The target, a bacterial leucine-rich repeat domain-containing protein: MIKLRNNRISKILGLSKLKDLATLTLSDNEISKIEGLGALTNLKSLVLDGNKITKIEGLGNLSNLNKLQLNNNNITEIKGLENSTELKILTLGGNPINPNLIEKLGGLDDKGYAYDPQKFVNYCR

The starting antibody Fv: VH: EVQLQQSGPVLVKPGASVKISCKASGYTFTVFRMHWVRQSNGKSLEWIGRIHPGRGDISYKHNFKDKASLTVDKSSSTAYMELHSLTSEDSAVYYCARFYFDYWGQGTTLTVSS VL: QAVVTQESALTTSPGETVTLTCRSSTGIDSSRHIANWVQEKPDHLFTGLIAGTKFRLPGVPARFSGSLIGDKAALTITGAQTEDEAIYFCALSEDNHWVFGGGTKLTVL

This is the structural model for those sequences.
Amino acid sequence: MIKLRNNRISKILGLSKLKDLATLTLSDNEISKIEGLGALTNLKSLVLDGNKITKIEGLGNLSNLNKLQLNNNNITEIKGLENSTELKILTLGGNPINPNLIEKLGGLDDKGYAYDPQKFVNYCR
Amino acid sequence: EVQLQQSGPVLVKPGASVKISCKASGYTFTVFRMHWVRQSNGKSLEWIGRIHPGRGDISYKHNFKDKASLTVDKSSSTAYMELHSLTSEDSAVYYCARFYFDYWGQGTTLTVSS
Amino acid sequence: QAVVTQESALTTSPGETVTLTCRSSTGIDSSRHIANWVQEKPDHLFTGLIAGTKFRLPGVPARFSGSLIGDKAALTITGAQTEDEAIYFCALSEDNHWVFGGGTKLTVL
Repeated sequence: MIKLRNNRISKILGLSKLKDLATLTLSDNEISKIEGLGALTNLKSLVLDGNKITKIEGLGNLSNLNKLQLNNNNITEIKGLENSTELKILTLGGNPINPNLIEKLGGLDDKGYAYDPQKFVNYCR
Repeated sequence: EVQLQQSGPVLVKPGASVKISCKASGYTFTVFRMHWVRQSNGKSLEWIGRIHPGRGDISYKHNFKDKASLTVDKSSSTAYMELHSLTSEDSAVYYCARFYFDYWGQGTTLTVSS
Repeated sequence: QAVVTQESALTTSPGETVTLTCRSSTGIDSSRHIANWVQEKPDHLFTGLIAGTKFRLPGVPARFSGSLIGDKAALTITGAQTEDEAIYFCALSEDNHWVFGGGTKLTVL
């Protein structure tokens, strides 16, 4: 478990040897790109709320991921989730994504939680 | 184009109930949640609640749980709000608004005269 | 219980940048809160501007932008125009419901 909230981190580096890591929390940093996570195949929870992420990417090896929080970033498109088949919790609130598309995929609740995360995953395929 | 057409103004006595309609067009009614909001004298907006026509889930602001009842008629693409046990404090303009408050109805003026 | 607070009035001039703010008495948490912005023009004409904190709705001029700044939501108008004179409401998501601010009357002189 690693929690580095509100630390002005701009890049995800130095985690490749932590192959048993299950939880990574990087809320309220300055991350613009999801990268450096490919070795973390046991990761179950990734929290990136309040960053500057523009694209959902770099998740292809994280097949065990069941929680992905991306509230209040700069994401414009729903892409990159196609391999997140175990995903049970997804947040995407506060991103500049077309709200018509979001509602067609089942919508987000008032806190940005997807009512049906797998509809977002399937949309990416 | 998205349009939300509300029923006309209503004048009632204290203690009455009224039902305000909001007919939607220009989109798939069952996909998008509908909010209800009122604007009283003094210019404040108050969120009353929301309903999802397809899923059926409803949420009310706690102080409106016993005041308002939200329903839909899918076949006519119409959302309804029934207001109960009206007092002069309920006099306001009532609006329906689509899911992220992107499109609004024209408003329904409710006057409860004492 | 939460009270959402906006500036009651702001004055700006054409071409100026103005920022309207929206804060909650319980604080805004970037992981849990969503803000929407709505413009009211005369005769109760309500139009959505910003959805999901940052998404500029179709047909809204590019001079409007939404963000979170610190523990508050913000609507920024970069290069204000005279037609931007209006009342601006924010709505914050708060546990199972939405709370509107009191509105900011923007005057453009």

The site combines loops with a short helical stretch. VH faces helical Pro99, Asn100, Glu103 and Lys104, and the loop from Gly106 to Tyr115. VL covers Asp28, Asp49, Asn71 to Asn74 and Gly93 to Pro99. Both chains reach Asp110.

Antibody residues are labelled VH or VL, and unlabelled residues are the target's. Numbering is sequential along each chain. All structures and outcomes here are computed, and none has been tested experimentally. Each step mutates the best design so far, which we call the working design.

We begin with VH R55K, VL S31R and VL R32K. VH Arg55 hydrogen-bonds to the Gly106 backbone and rests on Tyr115. VL Ser31 sits against Asp49, its backbone bonding to Asn71, while VL Arg32 grazes Asn71, Asp110 and Lys111. The binder bearing these mutations is predicted to underperform the starting design, which we keep. No reliable pose emerges, though arginine may be too large for the space VL Ser31 occupies.

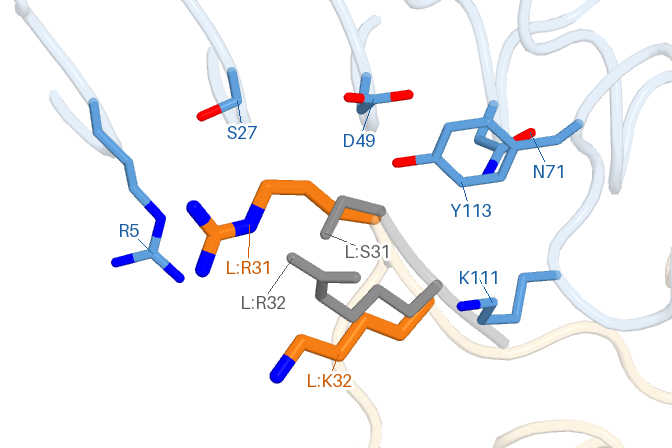
VL S31R and R32K near Asp49, Asn71 and Lys111, with old side chains gray, new ones orange and target residues blue. Throughout, dashed lines are the polar contacts of just the one model drawn; the text goes by what most predictions agree on, which may be fewer bonds.

The next step combines VH F99Y and VL D29N. VH Phe99, in CDR-H3, lies against Pro99 and Glu103, and VL Asp29 brushes Arg5. With these mutations, predicted binding comes out stronger, and both are carried forward. The tyrosine keeps only Pro99, and the asparagine still brushes Arg5. Glu103 trades its salt bridge with VH Arg33 for one with VH Arg55, while VL gains hydrogen bonds to Asp49 and Asn72. The benefit may come from this wider adjustment.

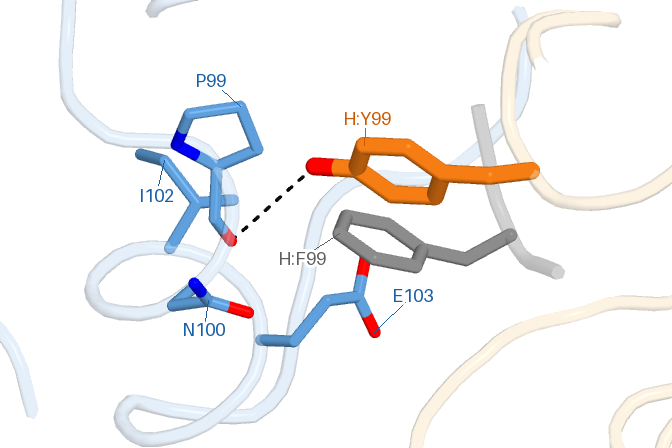
VH F99Y beside Pro99, Asn100, Ile102 and Glu103.

Now take VH P53A, VL N29S and VL N96S. VH Pro53 has no lasting target contact, VL Asn29 skims Arg5, and VL Asn96 leans on Lys111. This variant's predicted binding outperforms the working design's, so we adopt all three. The alanine makes no steady contact, and the serines only graze Asn72 and Asp110, respectively. VH Arg33 switches from Asp110 back to Glu103, and VH Val31 and VH Phe32 regain packing lost in the previous step. Smaller residues may let the loops settle against the helix.

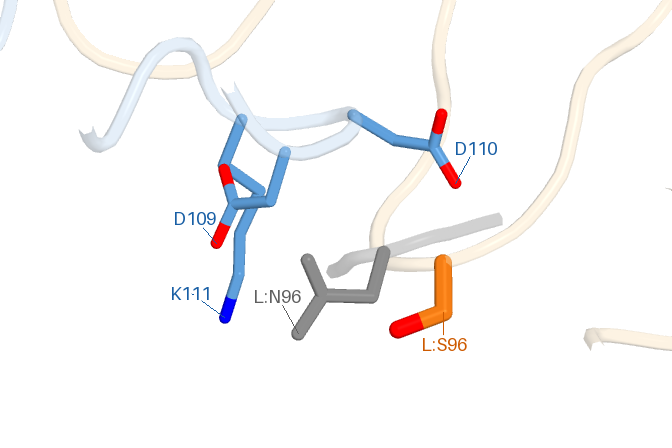
VL N96S near Asp109, Asp110 and Lys111.

VH F32Y and VH R33L alter CDR-H1. VH Phe32 rests on Asn100 and Glu103, while VH Arg33 pairs with Glu103 and bonds to the Leu108 backbone. Computationally, this binder compares very unfavorably with the working design and is dropped. Its pose is uncertain. Leucine can form neither of the arginine's polar links, a plausible cause, although the tyrosine may contribute.

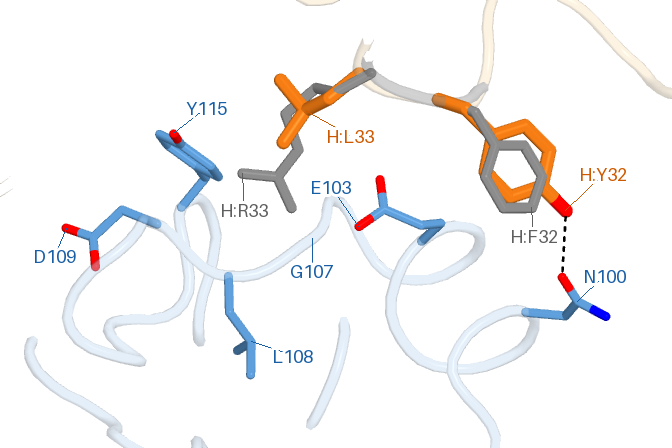
VH R33L and F32Y near Asn100, Glu103 and Leu108.

Next come VL S31T and VL G52I. VL Ser31 touches Asp49 and Asn71, and VL Gly52, in CDR-L2, shares a backbone-to-backbone hydrogen bond with Asn95. When these are applied, predicted binding weakens sharply, and we keep neither. The complex cannot be modelled with confidence. Both new side chains branch close to the backbone, which may be awkward where the main chain itself meets the target.

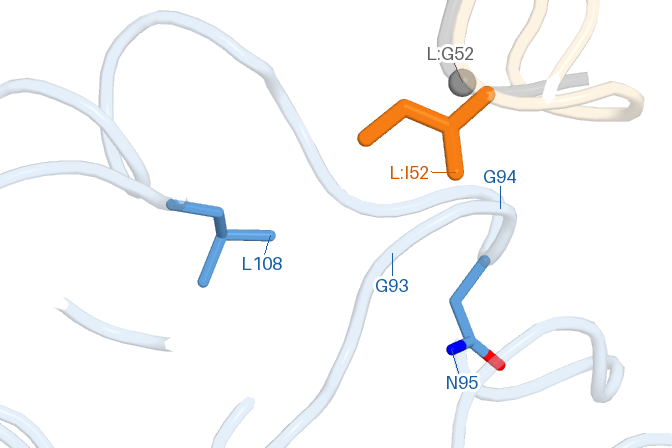
VL G52I, overlaid on the earlier pose, near Gly94, Asn95 and Leu108.

Consider VH R33A, VL F55L and VL H97N. VH Arg33 holds Glu103 and Leu108, VL Phe55 spans Pro96 through Pro99, and VL His97 grazes Asp110. The binder bearing them is predicted to fall far below the working design, which stands. Alanine makes no steady contact, leucine reaches only the two prolines, and asparagine still grazes Asp110. VH also loses packing on Asn100 and Lys104. Losing a charged anchor and a broad ring together probably explains the decline.

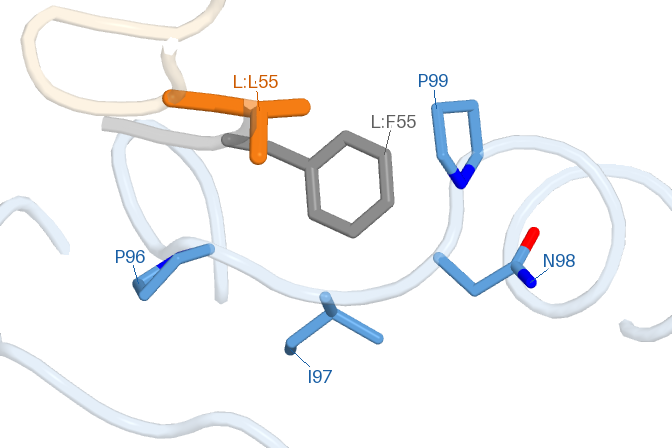
VL F55L against Pro96, Ile97, Asn98 and Pro99.

The following step makes VL G52A, L57F and D95E. VL Gly52 bonds to Asn95, while VL Leu57 and VL Asp95 lightly touch Pro99 and Lys111, respectively. With these, computed binding comes out much weaker, and they are discarded. All three replacements make only glancing contact. Backbone bonds to Asn95 and Asn71 disappear, as does VH Tyr100's hold on Glu103, suggesting a disturbance across both chains.

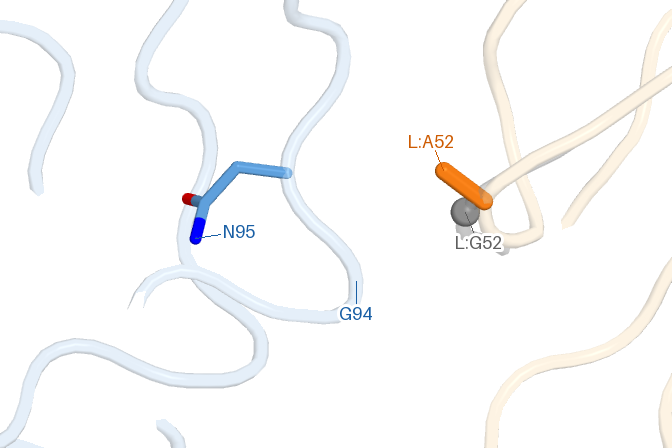
VL G52A beside Gly94 and Asn95.

We turn to VH R55Y and VH R98K. VH Arg55 engages Gly106 and Tyr115, whereas VH Arg98 only brushes Asn100. The variant's predicted binding falls far short of the working design's, so we set it aside. No dependable pose results. Tyrosine, like lysine earlier, lacks the flat, charged guanidinium group that can bond to a carbonyl while lying on a ring, which may matter at VH 55.

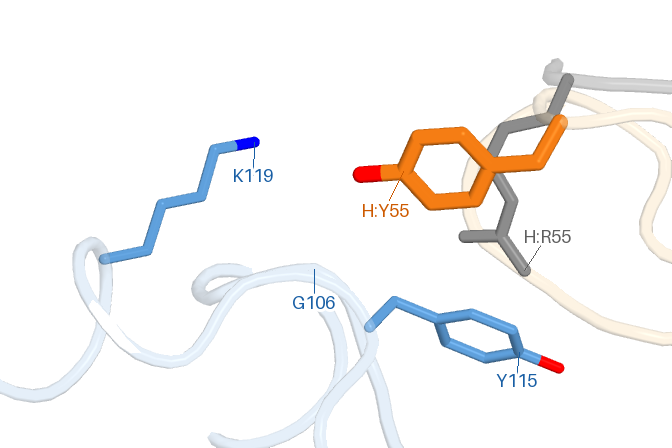
VH R55Y near Gly106, Tyr115 and Lys119.

Now pair VL G52P with VL S93Y. VL Gly52 has its backbone bond to Asn95, and VL Ser93, in CDR-L3, touches Asp110 and bonds to its backbone. Computationally, this binder binds less favorably than the working design and is not retained. Proline settles on Gly94 and tyrosine on Asp110 and Lys111, but both hydrogen bonds are gone. VH Arg33 also leaves Glu103 for Asp110. The new packing apparently fails to compensate.

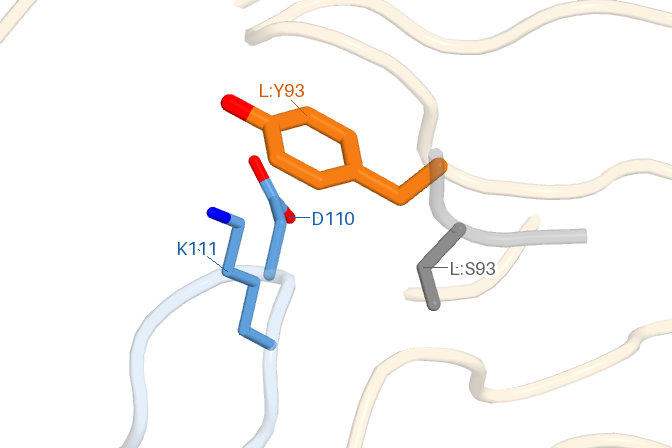
VL S93Y beside Asp110 and Lys111.

The next mutations are VL K54N, S96D and W98Y. VL Lys54 bonds to Asn74 and the Asn73 backbone while lying on Pro96. VL Ser96 grazes Asp110, which VL Trp98 both covers and hydrogen-bonds. When these are applied, modelled binding weakens greatly, and the working design stays. Without a trustworthy pose, we can only infer causes: asparagine lacks lysine's reach, aspartate may repel Asp110, and tyrosine offers a smaller ring.

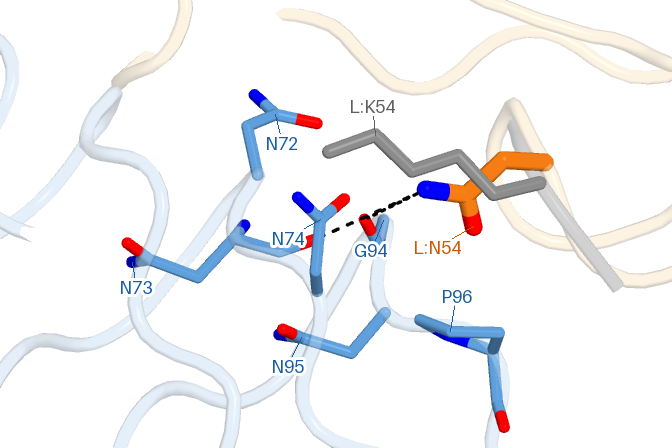
VL K54N near Asn73, Asn74 and Pro96.

VL D95E and VL S96G change neighbors in CDR-L3, where the aspartate skims Lys111 and the serine skims Asp110. The binder bearing this pair is predicted to do far worse than the working design, and we drop it. Yet glutamate gains a salt bridge to Lys111, and glycine still grazes Asp110. VH Tyr100 again loses its bond to Glu103, but the contacts hardly explain so large a decline.

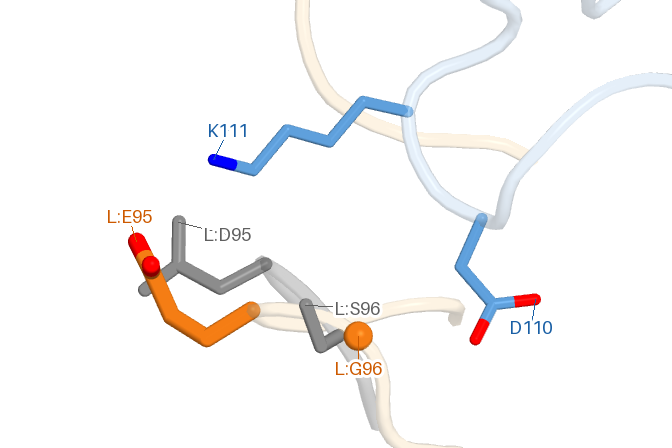
VL D95E and S96G beside Asp110 and Lys111.

Another step brings VL S29D, I34F and T53S. VL Ser29 brushes Asn72, VL Ile34 rests on Gly93, and VL Thr53 on Gly94. With these, predicted binding comes out weaker, so none is kept. Aspartate still brushes Asn72, and phenylalanine spreads over Asn71, Asn72, Gly93, Gly94, Lys111 and Gly112. However, serine only grazes Asn72 and Gly94, and VL Trp98 stops packing on Asp110. The larger ring may gain its contacts at its neighbors' expense.

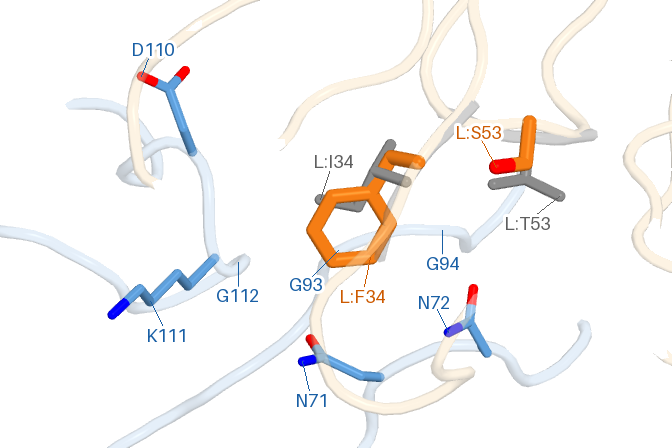
VL I34F and T53S near Asn71, Asn72, Gly93, Gly94 and Lys111.

Take VH R55K, VL S31N and VL F55D together. VH Arg55 meets Gly106 and Tyr115, VL Ser31 meets Asp49 and Asn71, and VL Phe55 covers Pro96 through Pro99. The variant's computed binding lags far behind the working design's, and it is discarded. No pose is convincing. Burying aspartate against prolines is probably costly, though the other two positions have also changed in earlier losing variants.

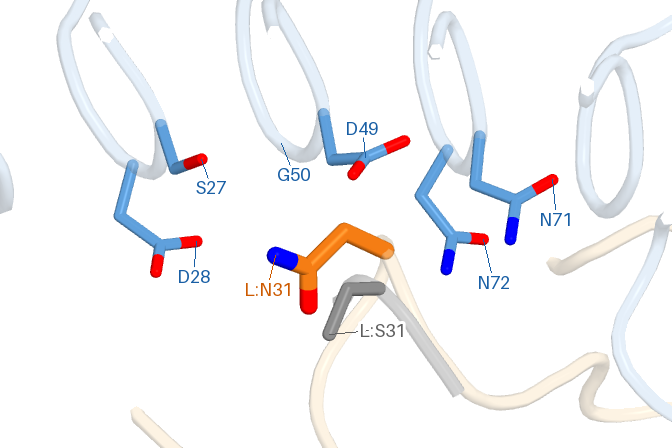
VL S31N, overlaid on the earlier pose, near Asp28, Asp49 and Asn71.

VH F32P and VL F55M each replace a phenylalanine, the first on Asn100 and Glu103, the second on Pro96 through Pro99. Computationally, this binder binds far less favorably, leaving the working design unchanged. Its placement is unresolved. Proline may distort CDR-H1, and methionine, though hydrophobic, offers the target's prolines no flat face.

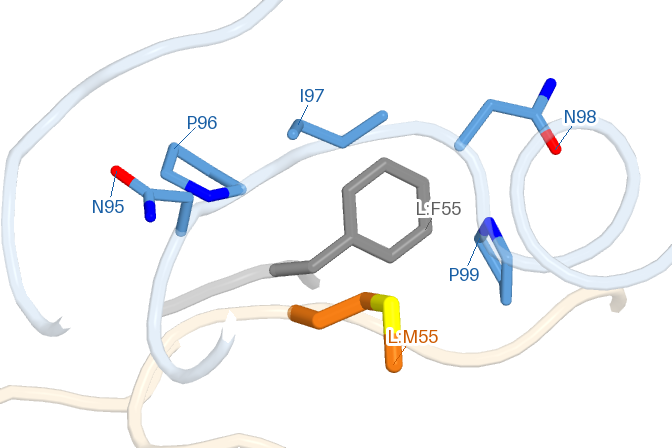
VL F55M beside the stretch from Asn95 to Pro99.

Now consider VL R32D and VL G52N. VL Arg32 grazes Asn71, Asp110 and Lys111, and VL Gly52 bonds to the Asn95 backbone. When these are applied, predicted binding strengthens, and both join the working design. Aspartate grazes the same residues, while asparagine lightly touches Gly94, Asn95, Ile97 and Ile102 without the old backbone bond. VL Ser30 gains packing on Asn72, but VL His33 loses its bond there. Negative charge may suit nearby Lys111, and a polar side chain may suit VL 52 better than the nonpolar ones tried. The contacts alone do not settle it.

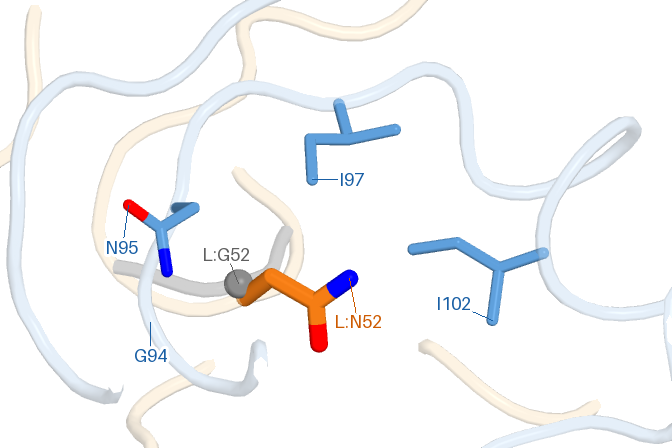
VL G52N near Gly94, Asn95, Ile97 and Ile102.

This is the best design overall, with a confidently modelled interface and much stronger predicted binding than the start. It carries VH P53A and F99Y, and VL D29S, R32D, G52N and N96S.

Its sequences: VH: EVQLQQSGPVLVKPGASVKISCKASGYTFTVFRMHWVRQSNGKSLEWIGRIHAGRGDISYKHNFKDKASLTVDKSSSTAYMELHSLTSEDSAVYYCARYYFDYWGQGTTLTVSS VL: QAVVTQESALTTSPGETVTLTCRSSTGISSSDHIANWVQEKPDHLFTGLIANTKFRLPGVPARFSGSLIGDKAALTITGAQTEDEAIYFCALSEDSHWVFGGGTKLTVL

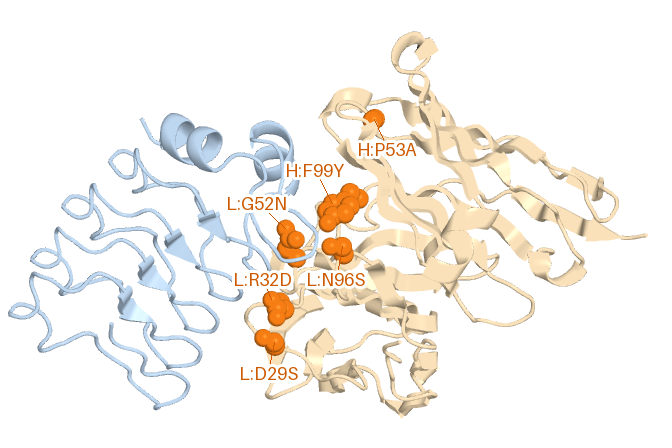
The final complex, with the target pale blue, the binder pale orange and side chains that differ from the start as orange spheres.

What does this target want? Since mutations always came in groups, individual preferences remain inferences. The predictions favor arginines at VH 33 for Glu103, VH 50 for Asp110, and VH 55 for Gly106 and Tyr115. They favor aromatic rings at VH 32 and VH 100 against the helix, and at VL 55 across the prolines. Asp110 takes hydrogen bonds from VH Tyr99, VL Ser93 and VL Trp98, while VL Asp95 pairs with Lys111. The asparagine-rich loop suits small serines at VL 30 and 31 and a long lysine at VL 54.

The predicted gains come from changes around these anchors, mostly to small or polar residues. The predictions argue against replacing VH Arg33, VH Arg55 or VL Phe55, enlarging VL Ser31, lengthening VL Asp95, or putting nonpolar side chains at VL 52. They also discourage chasing an extra salt bridge or broader packing at the cost of contacts already in place.